The starting design is a 66-residue minibinder that lays two helices against its target, 50S ribosomal protein L5 (the sequence shown may be a single domain of it).

Target: MKPIQLRRGQEGQSTSFRQAHVLVVYRSDVSLHHITWRATAGAVEDETLIADAIAWLVGDPELVDIEQTTSYHGSPIHLITGVCKKKQQSLKSLARIGTDNLVKLSSQLEQRFDQNNTLHFRIDIHAFIDGDIVIAQTGQQSTIKCQTKVEVYPGQDSFEQCRKVLEEAMKKVETTDLKNLNGDSTNKSE

Starting design: DDDEKFLRRIERQKPALARLIRRFRERGNSGKARKFVEWEIDLLLEEAPNDEARKRVLAMRDELFQ

Folding the sequences together gives this model.
Amino acid sequence: MKPIQLRRGQEGQSTSFRQAHVLVVYRSDVSLHHITWRATAGAVEDETLIADAIAWLVGDPELVDIEQTTSYHGSPIHLITGVCKKKQQSLKSLARIGTDNLVKLSSQLEQRFDQNNTLHFRIDIHAFIDGDIVIAQTGQQSTIKCQTKVEVYPGQDSFEQCRKVLEEAMKKVETTDLKNLNGDSTNKSE
Amino acid sequence: DDDEKFLRRIERQKPALARLIRRFRERGNSGKARKFVEWEIDLLLEEAPNDEARKRVLAMRDELFQ
């Protein structure tokens, strides 16, 4: 006779069920599949600075690739790409743009979220160098493009899943900002 | 293991952040450089697997600003 209590109650079934249940609760059906940051640096642009910016945005310099190629007119250009394929790190990468930007993206989803469940936006490189993350206007030059794919499962509304991802990113910003930026009430003149 | 992977990540992050700080300083934006680095430090502290890893993250922060 096998001691079911030792194998089933402690190790295999109860622990696996409780861990699976906990994982479902923590994940809450909301995640990013991946995030990509990309820029093209022309001959007069500082490709190393842009690569360092993308390394910060994507969260790890090892995830950054620089490819040199030639423009249509024969000038050298660099294609700089940072890709994160880990769900939690992708969310942390997106959160780096801050609450005001995340709110703006959420208000503009019809423009920015496509039928492949990918959220698109660009940030201003010149503002970045000044320490400000500013979503670029249409047609603006010198930008870093972001493309991030939202996990959407059958039966889910894709726009709602993207809104929920943006809300999760805002929670991440709030935790981080409470340590440094949100606790700085001097910016509010309060 | 996870501890060793985290420590190797810190070793990669330190020179990348140092270059970013230098770039901001070259443009006269030294105060903004601290904001970007502190963001990364806070995220790394959240991910640190133990107190020794947290101490290494804090040491990196101190080295980057000194």

Structures and binding outcomes alike are predictions from modeled complexes, not measurements.

On the binder's first helix, Arg12, Arg19 and Arg23 form salt bridges with the target's Asp60 and Glu62, Asp52, and Asp46, respectively. The binder's Leu20, Phe24, Phe36 and Trp39 cover the surface around the target's Trp56 and Phe128. On the second helix, binder Glu40, Glu46 and Glu47 pair with target Arg96, Lys172 and Lys92. Each step alters the running best, initially this design, and is compared with it.

## Step 1: positions 16 and 36

Q: In your opinion, does Ala16Phe + Phe36Gln push predicted affinity up or down?

A: Far down, so the starting design stays. Binder Ala16 only grazes target Pro61, while binder Phe36 lies against target Trp56, Phe128 and Gly131. The variant cannot be placed reliably. Added bulk at 16 or a polar amide on a greasy patch could each be responsible.

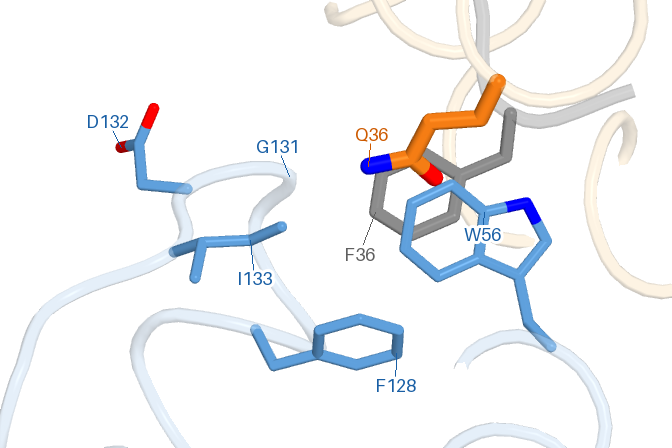
Phe36Gln near target Trp56, Phe128 and Gly131, with the old side chain gray, the new one orange and target residues blue. Throughout, dashed lines are the polar contacts of just the one model drawn; the discussion ignores those that don't recur across predictions.

## Step 2: position 42

Q: My budget only covers variants predicted to bind better. Does Asp42Gly qualify?

A: It qualifies; predicted binding rises, and this becomes the running best. Binder Asp42 hydrogen-bonds to target Asn180, whereas glycine makes no lasting contact. That bond appears dispensable, but the contacts do not explain the gain.

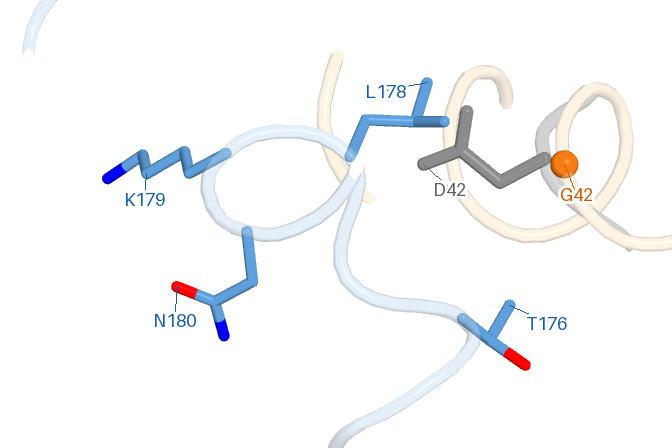
Asp42Gly near target Thr176, Lys179 and Asn180.

## Step 3: position 36

Q: Does Phe36Leu favor binding in the model or disfavor it?

A: It disfavors it, so the running best stands. There, binder Phe36 spans target Trp56, Phe128, Gly131 and Ile133. Leucine keeps the packing and backbone hydrogen bond with Trp56 but loses the rest. Being hydrophobic seems insufficient without the ring's reach.

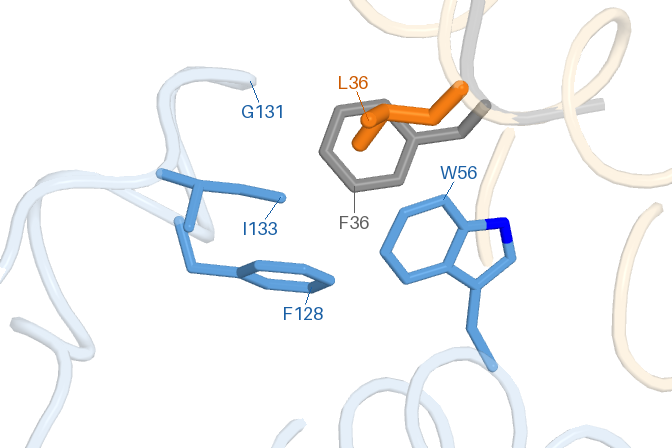
Phe36Leu near target Trp56, Phe128, Gly131 and Ile133.

## Step 4: position 46

Q: Could you advise me whether Glu46Gln weakens or strengthens the predicted grip?

A: Neither; it is essentially unchanged, and the substitution is not kept. Binder Glu46 gives up its salt bridge with target Lys172, while glutamine hydrogen-bonds to target Thr176 and rests against Lys179. The new contacts may offset the lost one.

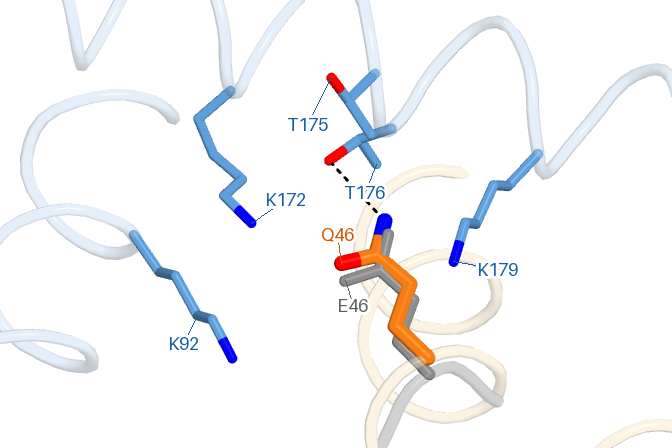
Glu46Gln near target Lys172, Thr176 and Lys179.

## Step 5: positions 20 and 36

Q: Would you expect Leu20Tyr + Phe36Asp to move affinity up or down?

A: Far down in the prediction, and the pair is dropped. Binder Tyr20 keeps leucine's contacts with target Asp52 and Trp56 and adds Phe128, but binder Asp36 retains only Trp56. Salt bridges to target Asp130 and Asp132 also disappear. A carboxylate on a nonpolar patch is a plausible cost, though tyrosine may contribute.

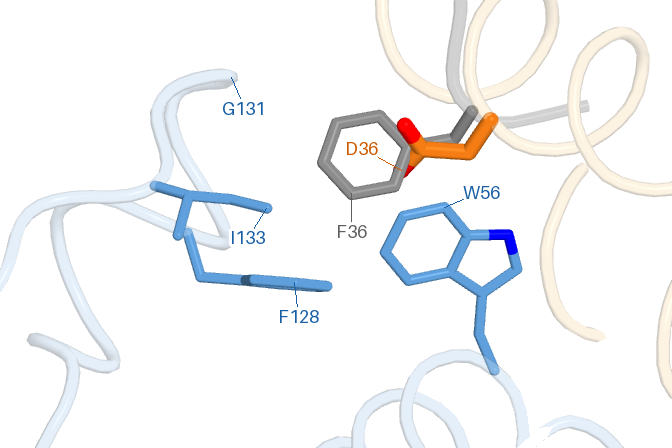
Phe36Asp near target Trp56, Phe128, Gly131 and Ile133.

## Step 6: positions 36 and 47

Q: I can only afford predicted improvements. Does Phe36Ser + Glu47Asp make the cut?

A: It doesn't; predicted binding falls sharply, with no trustworthy placement on the target. Serine removes the binder's ring at 36. Aspartate shortens binder Glu47, which reaches target Lys92 and Gln89 in the running best. Either change could matter, and neither is kept.

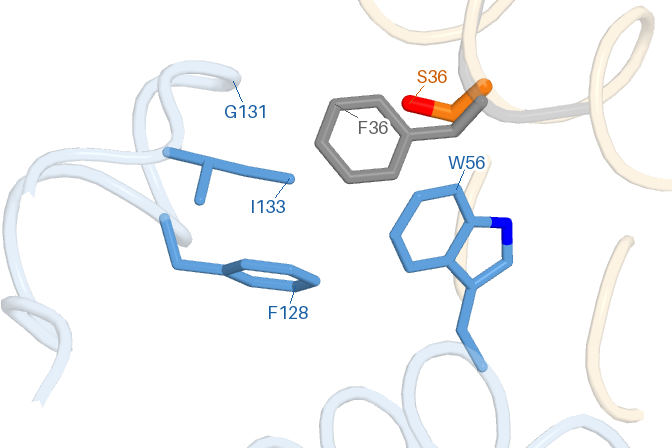
Phe36Ser, laid onto the earlier design's pose, near target Trp56, Phe128 and Ile133.

## Step 7: position 27

Q: Is modeled binding favored or disfavored by Arg27His?

A: Disfavored, so arginine stays. Binder Arg27 leans on target Ile129 and forms a salt bridge with Asp130. Histidine, shorter and mostly neutral, keeps only Ile129. The lost charge pair probably outweighs a new contact between binder Arg9 and target Asp60.

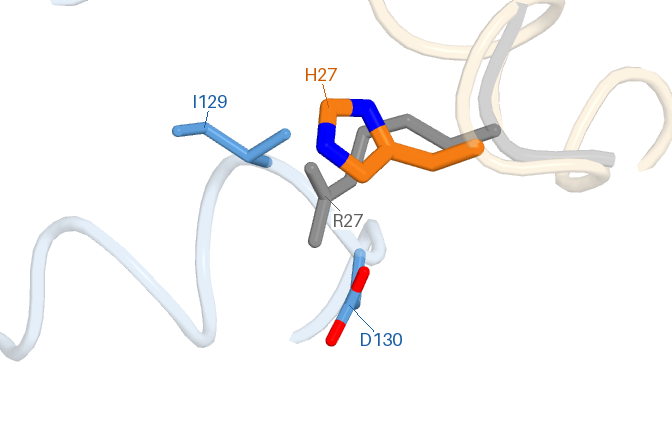
Arg27His near target Ile129 and Asp130.

## Step 8: position 40

Q: Could you tell me whether Glu40Asn loosens or tightens the computed grip?

A: It loosens it greatly and is discarded. Binder Glu40 forms a salt bridge with target Arg96, and with the shorter, uncharged asparagine the model finds no dependable arrangement. Losing that pairing likely contributes, though it may not explain the whole drop.

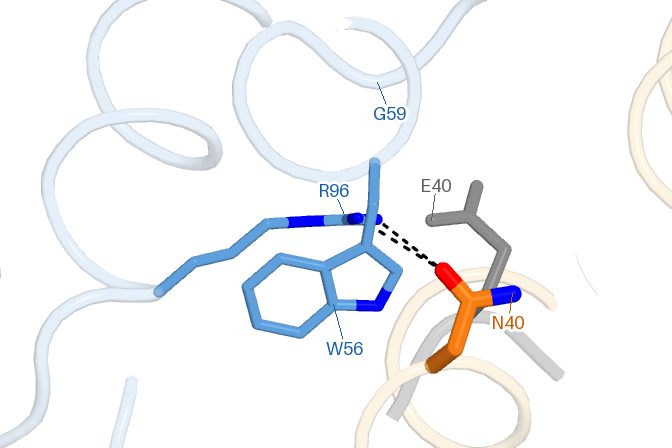
Glu40Asn near target Trp56, Gly59 and Arg96.

## Step 9: positions 36 and 43

Q: What is your view: does Phe36Trp + Leu43Phe send predicted affinity up or down?

A: Steeply down, leaving the running best unchanged. Binder Trp36 keeps phenylalanine's contacts and adds target Asp132. Binder Phe43 adds target Arg96 to leucine's partners, Lys92 and Thr176. These richer contacts do not explain the loss; one or both larger rings may strain the fit.

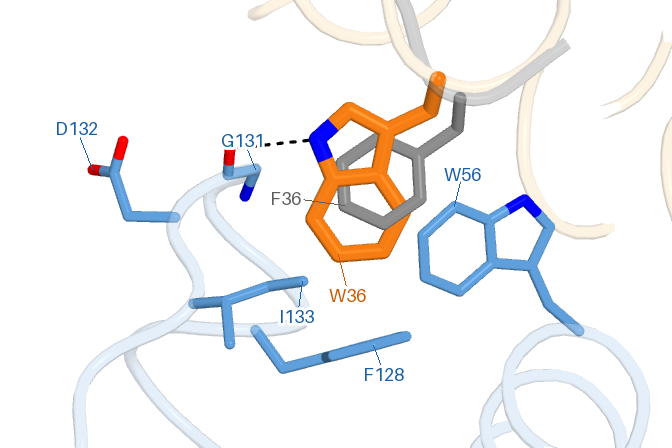
Phe36Trp near target Trp56, Phe128, Asp132 and Ile133.

## Step 10: position 16

Q: Only variants expected to improve binding get funded. Does Ala16Lys qualify?

A: It doesn't; predicted binding is much weaker, and alanine stays. Binder Ala16 just brushes target Asp52 and Pro61. Lysine presses on Pro61 without forming a salt bridge, while binder Arg27 loses target Asp130 and binder Glu47 loses target Gln89. A long, charged side chain may fit this spot poorly.

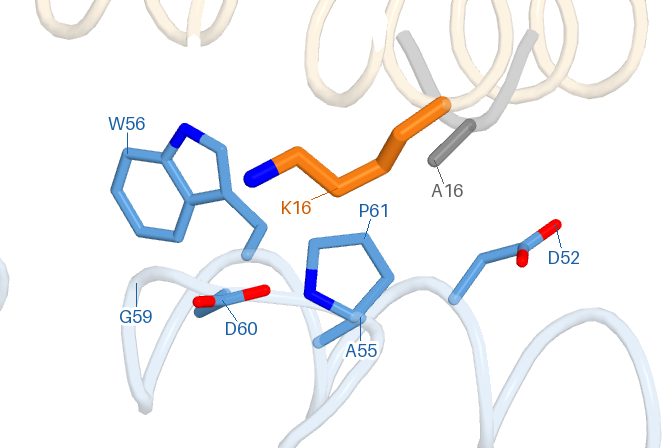
Ala16Lys near target Asp52, Ala55 and Pro61.

## Step 11: positions 9 and 40

Q: Does the prediction favor or disfavor binding with Arg9Asn + Glu40Lys?

A: It strongly disfavors it, and the pair is set aside with no reliable complex. Binder Arg9 only skims target Gly59, Asp60 and Gln89, whereas binder Glu40 pairs with target Arg96. Lysine at 40 would face a like charge, making it the likelier cause, though it is not tested alone.

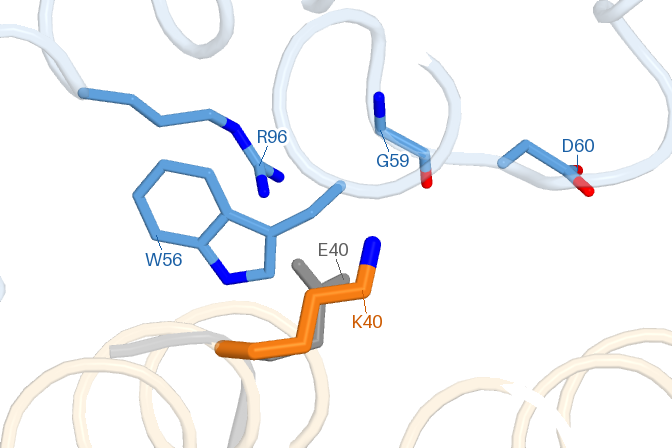
Glu40Lys, laid onto the earlier design's pose, near target Asp60 and Arg96.

## Step 12: position 12

Q: Could you advise whether Arg12Leu weakens or strengthens the modeled hold on the target?

A: It weakens it, so arginine remains. Leucine preserves binder Arg12's packing against target Pro61 and Glu62 but not its salt bridges to Asp60 and Glu62. Binder Arg8 picks up target Glu62, while binder Gln13 loses its hydrogen bond to target Gly59. This acidic patch seems to prefer a positive charge at 12.

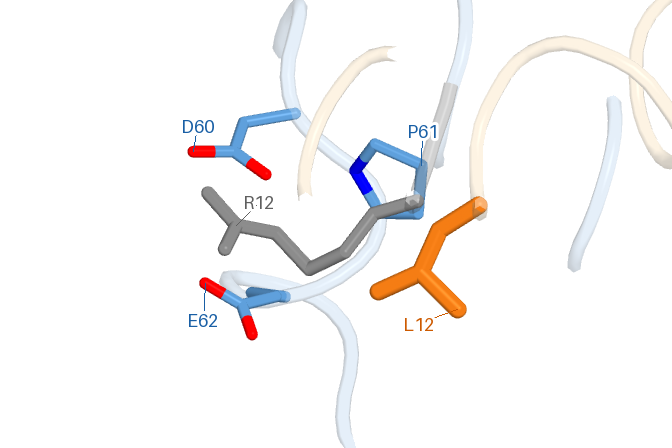
Arg12Leu near target Asp60, Pro61 and Glu62.

## Step 13: position 27

Q: In your judgment, does Arg27Tyr push computed affinity up or down?

A: Down, and it is not carried forward. Binder Tyr27 keeps target Ile129, touches Leu49 and hydrogen-bonds to Asp46, but the salt bridge with Asp130 goes, as with histidine. Binder Arg12 also loses its salt bridges, suggesting a shift along the first helix that the new contacts do not repay.

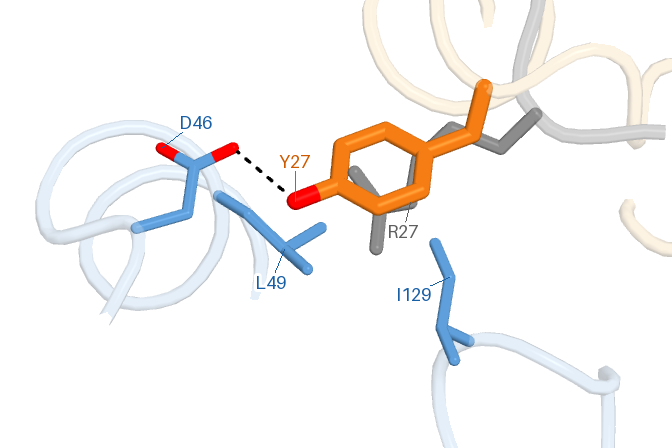
Arg27Tyr near target Asp46, Leu49 and Ile129, with the old binder laid onto the new pose.

## Step 14: positions 38 and 47

Q: With a budget for predicted gains only, should I order Glu38Trp + Glu47Leu?

A: No; predicted binding drops a long way, and the running best holds. Binder Glu38 has no persistent partner, while tryptophan engages target Asp177, Asn180 and Leu181. Binder Leu47, however, forfeits glutamate's links to target Lys92 and Gln89, and binder Phe36 loses target Ile133. Either the lost polar contacts or the added bulk could be responsible.

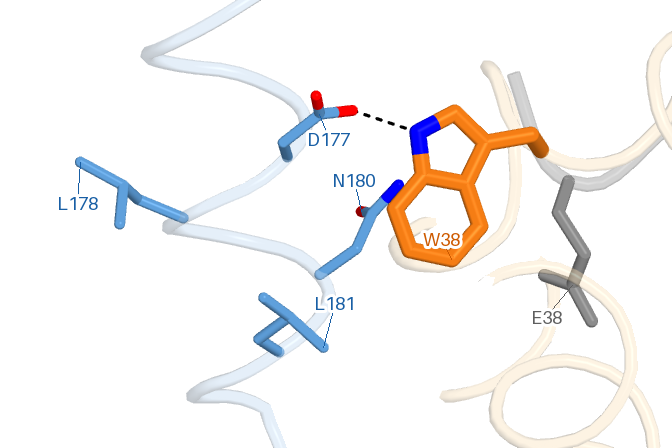
Glu38Trp near target Asp177, Asn180 and Leu181.

## Step 15: positions 23 and 36

Q: Does Arg23Tyr + Phe36Leu favor or disfavor predicted binding?

A: It disfavors it, and neither is kept. Binder Tyr23 still touches target Leu49 but lacks arginine's salt bridge to target Asp46. Binder Leu36 again holds only target Trp56, and binder Arg27 loses target Asp130. Phe36Leu already lowers the prediction alone, so tyrosine's share is unclear.

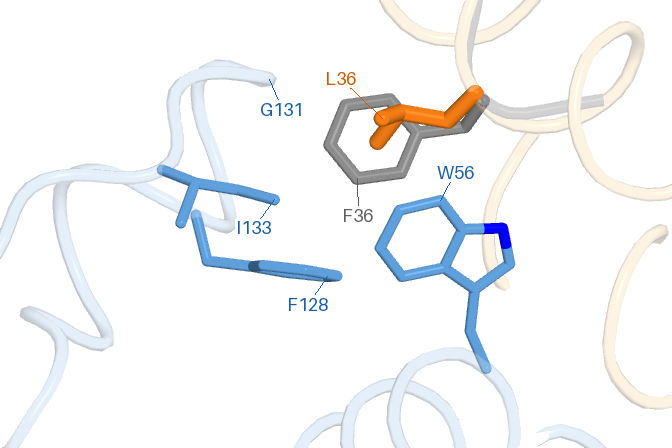
Phe36Leu near target Trp56, Phe128, Gly131 and Ile133.

## Step 16: positions 13 and 16

Q: Could you say whether Gln13Met + Ala16Val weakens or strengthens the predicted grip?

A: It strengthens it, and both join Asp42Gly in the running best. Binder Met13 trades glutamine's hydrogen bond to the target's Gly59 backbone for packing along Gly59, Asp60 and Pro61. Binder Val16 settles against target Asp52, Ala55 and Pro61, where alanine hardly reaches. Compact valine may fill a space that suits lysine, and perhaps phenylalanine, poorly. The credit belongs to the pair.

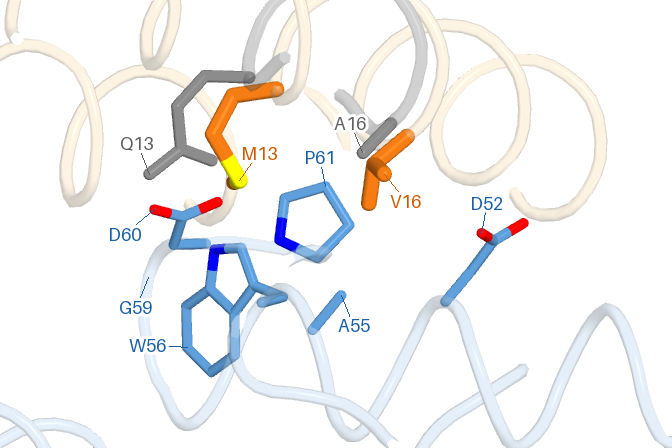
Gln13Met + Ala16Val near target Asp52, Ala55, Gly59, Asp60 and Pro61.

## Step 17: positions 27 and 40

Q: Do you think Arg27Lys + Glu40Gly moves modeled affinity up or down?

A: Down, so the step 16 design stands. Binder Lys27 keeps target Ile129 but misses Asp130 despite its positive charge. Binder Gly40 replaces the salt bridge to target Arg96 with a backbone hydrogen bond, and binder Phe36 loses its hydrogen bond to target Trp56. The lost charge pairs are plausible causes. Why this drop is milder than with Glu40Asn is not clear from the contacts.

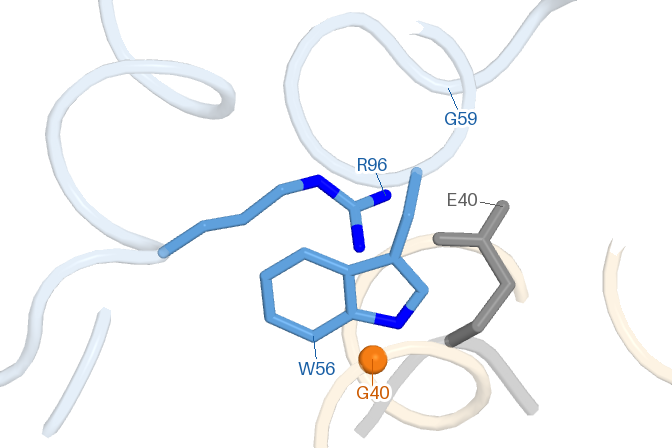
Glu40Gly near target Trp56, Gly59 and Arg96.

## Step 18: positions 35 and 53

Q: I can pay only for better predicted binding. Does Lys35Arg + Ala53Gln qualify?

A: It doesn't; predicted binding is about level, and the pair is not adopted. Binder Lys35 has no stable contact in the running best, and arginine only grazes target Gly131 and Asp132. Binder position 53, on the third helix, has no lasting contact with either side chain, which fits the flat result.

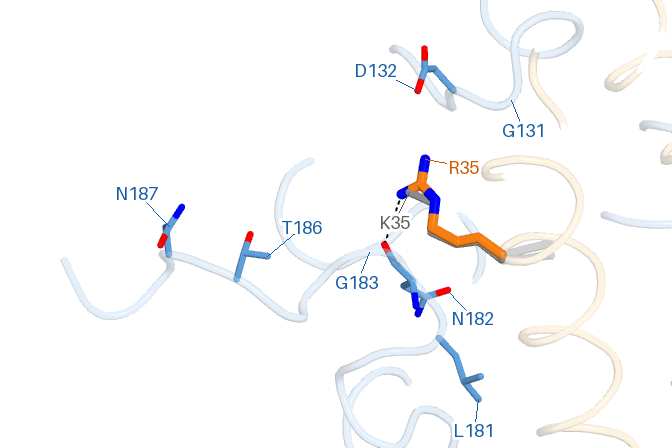
Lys35Arg near target Gly131, Asp132 and Leu181.

## The overall best and what the target wants

The best design comes from step 16 and carries Gln13Met + Ala16Val + Asp42Gly. It is predicted to bind far better than the start, with a confidently modeled interface.

Final design: DDDEKFLRRIERMKPVLARLIRRFRERGNSGKARKFVEWEIGLLLEEAPNDEARKRVLAMRDELFQ

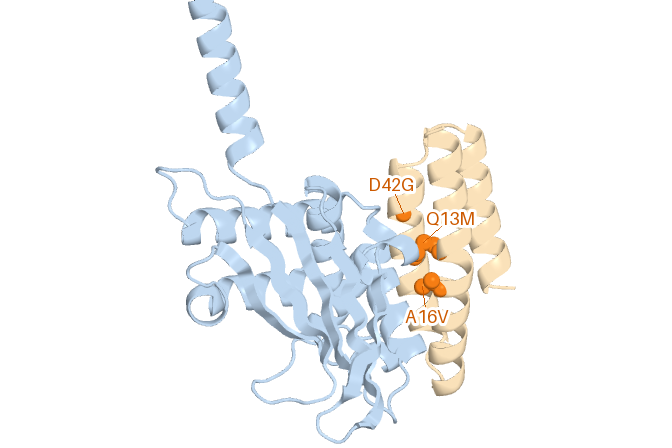
The whole final complex, with the target pale blue, the binder pale orange and side chains that differ from the start as orange spheres.

The predictions favor a hydrophobic center around the target's Trp56 and Phe128, covered by binder Leu20, Phe24, Phe36 and Trp39. Phenylalanine is preferred at 36: leucine covers less, and every variant with another residue there fares worse, though most carry a second substitution. Binder Phe24 and Trp39 are never varied, so their role rests on contacts alone. Beside target Pro61, the favored pairing is methionine at binder position 13 with compact, nonpolar valine at 16.

Around that center, the predictions favor matched charges: binder Arg12 for target Asp60 and Glu62, binder Arg27 for target Asp130, and binder Glu40 for target Arg96. Binder Arg23 and Glu47 also have opposite charges to pair with, but are only changed alongside other positions. Glycine is preferred to aspartate at binder position 42, while 35, 46 and 53 tolerate the substitutions tried.

The predictions argue against shrinking the ring at 36, placing lysine at 16, replacing the charged residues at 12, 27 or 40, and adding large aromatic side chains merely because they touch more of the target.